Redesigning a minibinder against ribosomal protein uS15

The target was small ribosomal subunit protein uS15 from Thermus thermophilus.

Target sequence: PITKEEKQKVIQEFARFPGDTGSTEVQVALLTLRINRLSEHLKVHKKDHHSHRGLLMMVGQRRRLLRYLQREDPERYRALIEKLGIRG

Starting binder sequence: MSEDEELTEEEIYELMDKYPDQLHEVIKLLIEGESDEKVKEVASELGPEEKKRLVKSLLDFMENN

The predicted pose of the binder on its target:
């Protein structure tokens, strides 16, 4: 499971200002941490359909946040996807 | 054949079991943030119509949940 320390490190890395726990960048980064961890789980547990369903829900949620950011602030969007290594 | 057929969750799970390598590839593309068009393109090049229906159903699930 994701530890408090791992979560806090991601928050600090993606925060837009001190104390930021809820900006789009932070939310997308936390989702990406969860997505990647669950993806590693599914490489071993290939028939875990409950977890596949959860993964798809998180990817969809991340997509919606990224589409929102792209509409509102394309420069922040581009910086975020580059930093995370995703294509949007 | 009917173009409006949607897969139930049970049918989706059955196809996921039937095509585990295809599922893995689709999931990888989705995690990397590839567009729906690219995901569908890869699926259409790799297999039978059932694989295309699986991919479409997964994409629809993401958008509706």
């Amino acid at each position: 499971p994701i530890t408090k320390e791992e979560k806090q490190k991601v928050i600090q890395e993606f925060a837009r200002f001190p104390g930021d726990t809820g900006s789009t960048e932070v939310q997308v980064a936390l989702l990406t941490l969860r997505i990647n961890r669950l993806s590693e789980h599914l490489k071993v547990h290939k028939k875990d359909h409950h977890s596949h369903r959860g993964l798809l829900m998180m990817v969809g949620q991340r997509r919606r946040l990224l589409r929102y950011l792209q509409r509102e602030d394309p420069e922040r969007y581009r910086a975020l996807i580059e930093k995370l290594g995703i294509r949007g | 054949m009917s173009e409006d057929e949607e897969l139930t969750e049970e049918e989706i799970y059955e196809l996921m079991d039937k095509y585990p390598d295809q599922l893995h590839e689709v999931i990888k593309l989705l995690i990397e943030g590839e567009s729906d068009e690219k995901v569908k393109e890869v699926a259409s090049e790799l297999g039978p119509e059932e694989k295309k229906r699986l991919v479409k159903s997964l994409l629809d699930f993401m958008e509706n949940n």

Nobody measured binding here, and every structure and outcome below is a computed prediction.

The first design made four replacements in the binder's second helix: H to Q at position 24, I to L at 27, I to V at 31 and E to D at 32. It was expected to be a stronger binder and became the incumbent. Where H24 had no steady partner, Q24 hydrogen bonded to the backbone of target L42. V31 kept the contacts with target I35 and R62 and added L55, while positions 27 and 32 kept their partners. No single replacement could be credited.

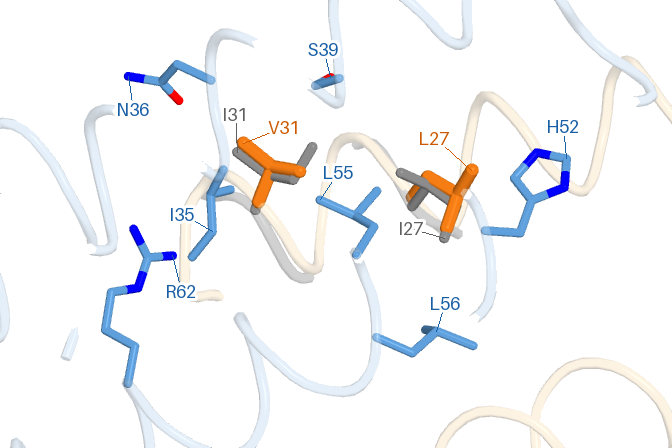
Replacements I to V at 31 and I to L at 27, old side chains gray and new orange, with target residues including I35, L55 and R62 in blue. Here and below, any dashes link polar atoms that lie close in one sampled model; the discussion ignores those that don't recur across predictions.

Changing L to Q at position 27 and D to S at 32 gave what was expected to be a weaker binder. Q27 still lay against target L55 and gained a hydrogen bond to H52, and S32 kept the backbone bond to target R87. The new bond may not have repaid the cost of putting a polar amide against leucine.

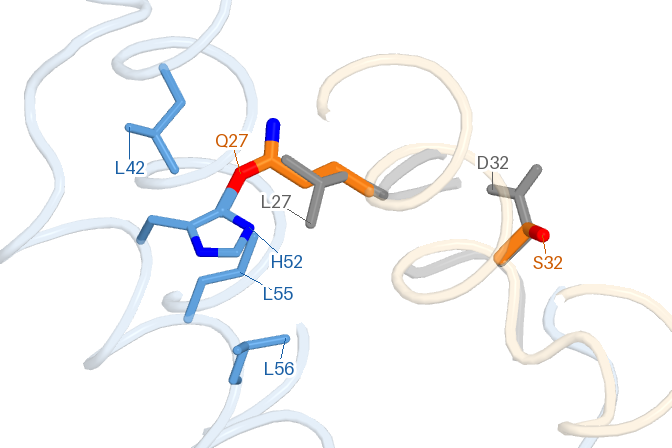
Replacements L to Q at 27 and D to S at 32, with target L42, H52, L55 and L56.

With D to W at position 32 and E to L at 34, the prediction was for a probably weaker binder. The tryptophan spread over target G85 through G88, but L34 gave up the glutamate's packing against target R87 and only grazed R63. Removing two acids beside these arginines may have outweighed the added surface.

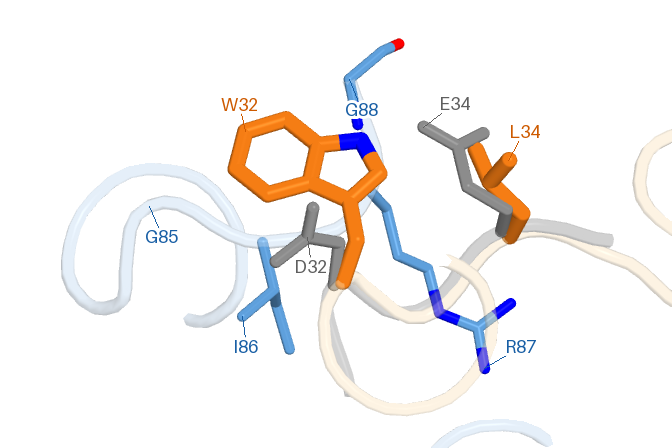
Replacements D to W at 32 and E to L at 34, with target G85 through G88.

The next design, D to Y at position 32 with L to M at 58, was expected to be a far weaker binder. Y32 kept the backbone bond to target R87, and M58 still rested on target L56. Binder M16 and V31 lost their packing on target H49 and L55 respectively, but other contacts formed, leaving so large a drop unexplained.

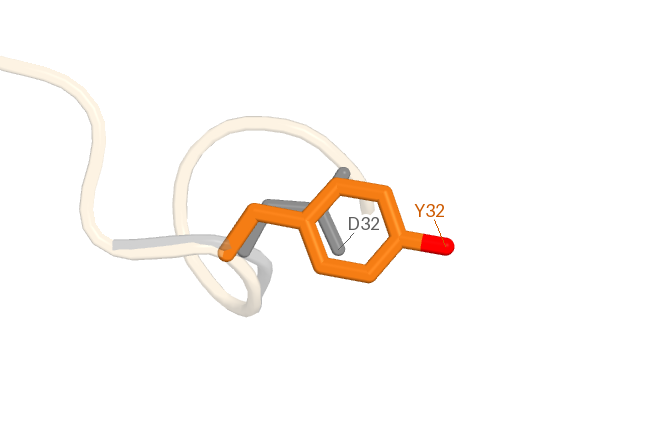
Replacement D to Y at 32, with no target residue near enough to draw.

After D to S at position 32 and F to Y at 61, predicted binding was about unchanged, so the incumbent stayed. Tyrosine covered target R53, L56 and M57 as phenylalanine had, and serine preserved the bond to target R87. That tolerance of serine suggested that Q27 had been the liability earlier.

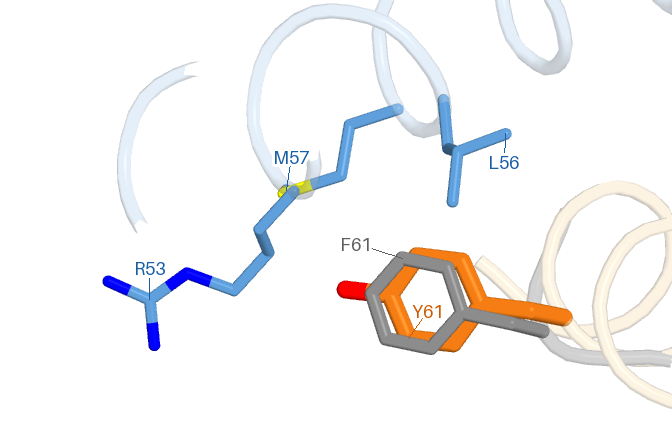
Replacement F to Y at 61, with target R53, L56 and M57.

A design carrying V to I at position 31 and D to V at 36 was expected to be a stronger binder, and took over as incumbent. I31 kept target I35 and R62 but lost L55. In the third helix, V36 merely brushed target R63, where the aspartate had made a salt bridge. Binder Y13 and L27 gained packing on target R53 and L56 respectively, though the contacts did not clearly account for the improvement.

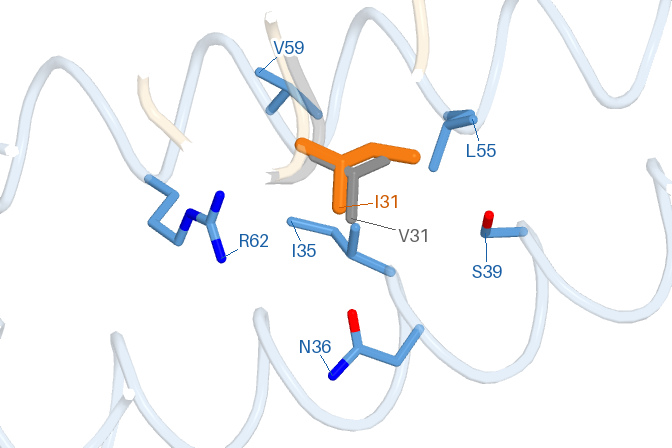
Replacement V to I at 31, with target residues including I35, L55 and R62.

Going from E to K at position 49, in the binder's fourth helix, left expected binding much the same. Neither side chain had a steady target partner, which probably explained why reversing the charge mattered so little.

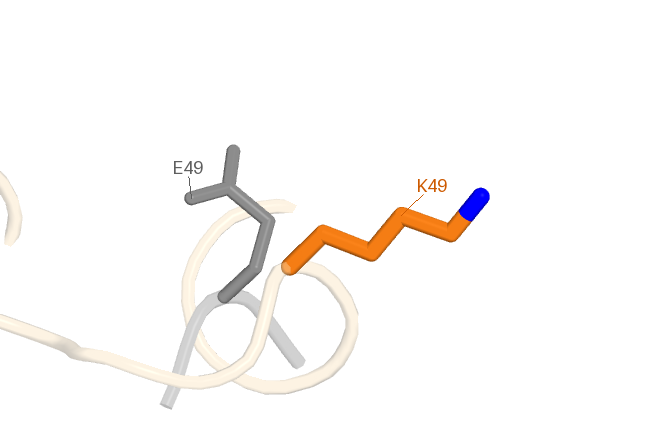
Replacement E to K at 49, with no target residue within drawing range.

Four replacements then came together: D to S at position 32, E to M at 34, F to Y at 61 and M to L at 62. A far weaker binder was predicted. M34 lost the salt bridge to target R87, and Y61 only skimmed its partners. Binder M62 had stretched across target L56, V59, G60 and R63, whereas the shorter, branched leucine reached only L56. Since S32 and Y61 had been tolerated together, suspicion fell on positions 34 and 62.

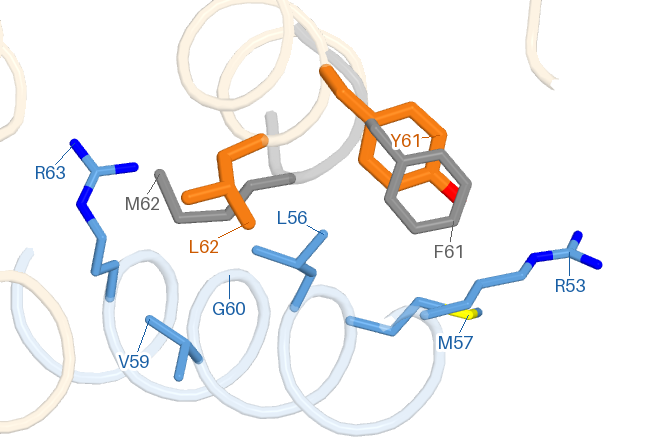
Replacements M to L at 62 and F to Y at 61, with target residues including R53, L56, V59 and R63.

The design with I to Q at position 31 was expected to bind about as well as the incumbent, which stayed. Glutamine kept the contacts with target I35 and R62 and added hydrogen bonds to N36 and S39, while binder E34 lost its salt bridge to target R87. The new bonds perhaps just compensated for taking the amide out of water.

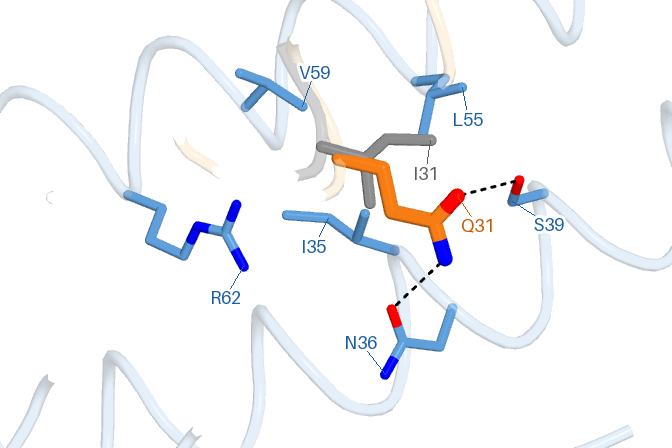
Replacement I to Q at 31, with target residues including I35, N36 and S39.

Pairing Y to H at position 13 with G to E at 33 made little difference to predicted binding, and neither was kept. In the loop, where glycine had made only glancing contact, E33 formed salt bridges with target R62 and R63. The smaller H13 held target H49 but lost R53, so a gain and a loss may have cancelled.

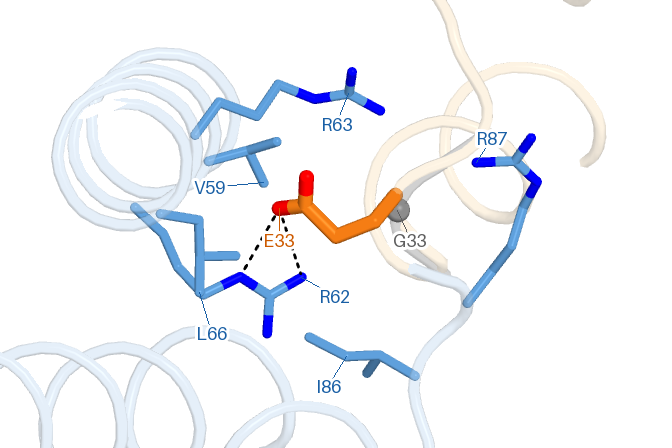
Replacement G to E at 33, with target residues including R62, R63, L66 and I86.

On its own, D to E at position 32 was expected to give a roughly equivalent binder, and the incumbent stood. Both acids bonded to target R87 backbone to backbone, an interaction that should care little about one extra methylene.

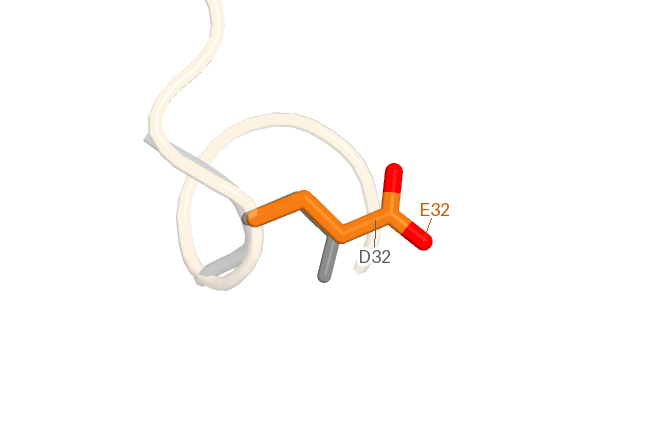
Replacement D to E at 32, with no target residue close enough to show.

With I to V at position 31, the design was expected to be a slightly stronger binder and became the incumbent. Valine again added target L55 to I35 and R62, and binder G33 gained a backbone bond to target G88. This suggested that V36, rather than I31, had driven the earlier gain.

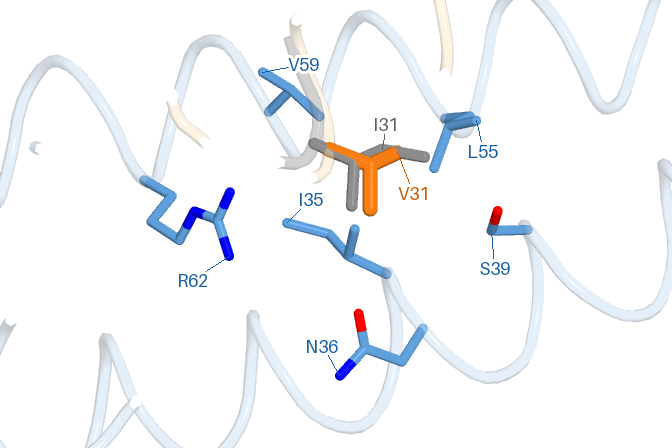
Replacement I to V at 31, with target residues including I35, L55 and R62.

Combining F to Y at position 61 with M to K at 62 was expected to yield a far weaker binder. The complex could not be modelled reliably, so the new contacts were unknown. Tyrosine had been tolerated once, making lysine the likelier cause: it would bring a positive charge to where methionine had lain against the target's hydrophobic L56 and V59 and positively charged R63.

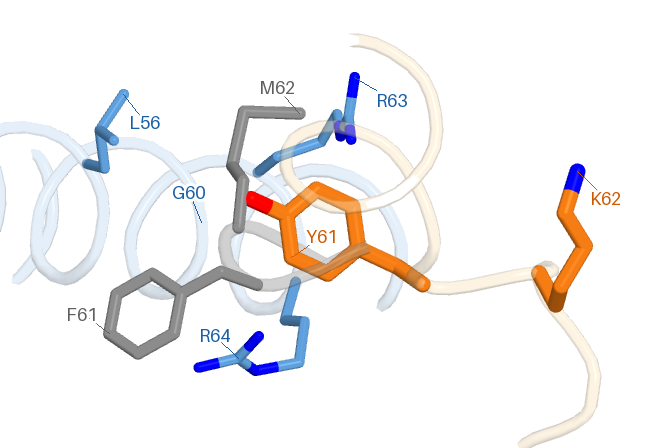
Replacements F to Y at 61 and M to K at 62, the old binder superimposed on the new pose, with target L56, G60, R63 and R64.

Changing S to P at position 35 and K to M at 51 produced what was expected to be a stronger binder, and both were kept. P35, like serine, only grazed target R63, and neither residue at 51 had a steady target contact. Elsewhere, binder D21 gained a salt bridge to target K46 and binder M16 packed against target H52, while binder Y13 lost contacts. Proline may have stiffened the loop, but the two replacements were never separated.

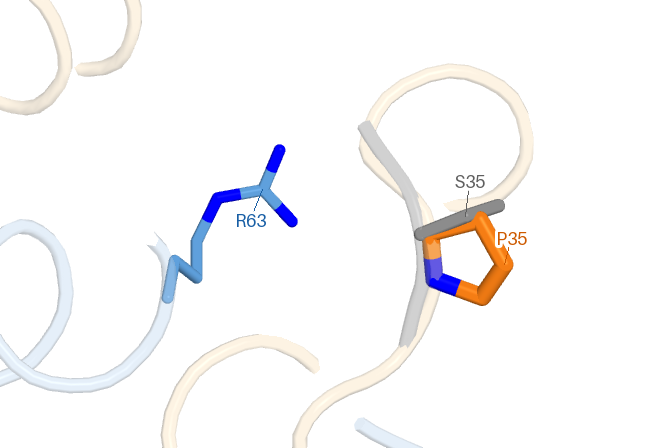
Replacement S to P at 35, with target R63.

That design was the best overall, expected to be a far stronger binder than the start. It carried the new residues Q24, L27, V31, D32, P35, V36 and M51.

Final binder sequence: MSEDEELTEEEIYELMDKYPDQLQEVLKLLVDGEPVEKVKEVASELGPEEMKRLVKSLLDFMENN

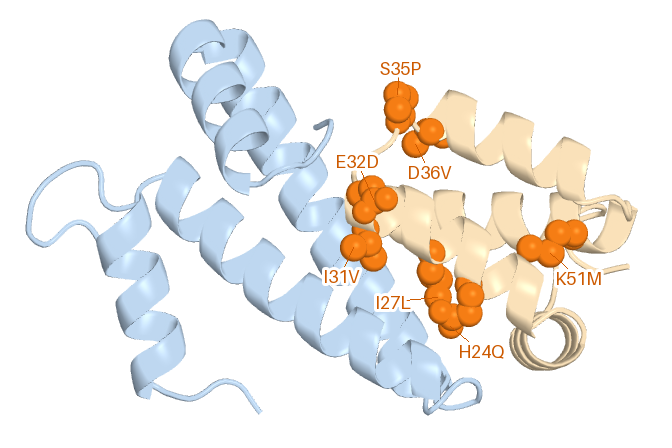
The whole final complex, target pale blue and binder pale orange, with side chains that differ from the start as orange spheres.

The predictions favored hydrophobic cover for target I35, L55, L56, M57 and V59, supplied by binder L27, V31, L58, an aromatic ring at 61 and methionine at 62. Binder Y13, M16, D17 and L23 held the patch around target H49 and H52, while binder D21 and E63 paired with target K46 and R63, and binder Q24 bonded to the target backbone. Position 32 met target R87 through its backbone and accepted aspartate, glutamate or serine. The predictions disfavored designs with leucine or lysine at 62, glutamine at 27, a bulky aromatic at 32, methionine at 58 or a hydrophobic residue in place of E34, although each was tried only alongside other replacements.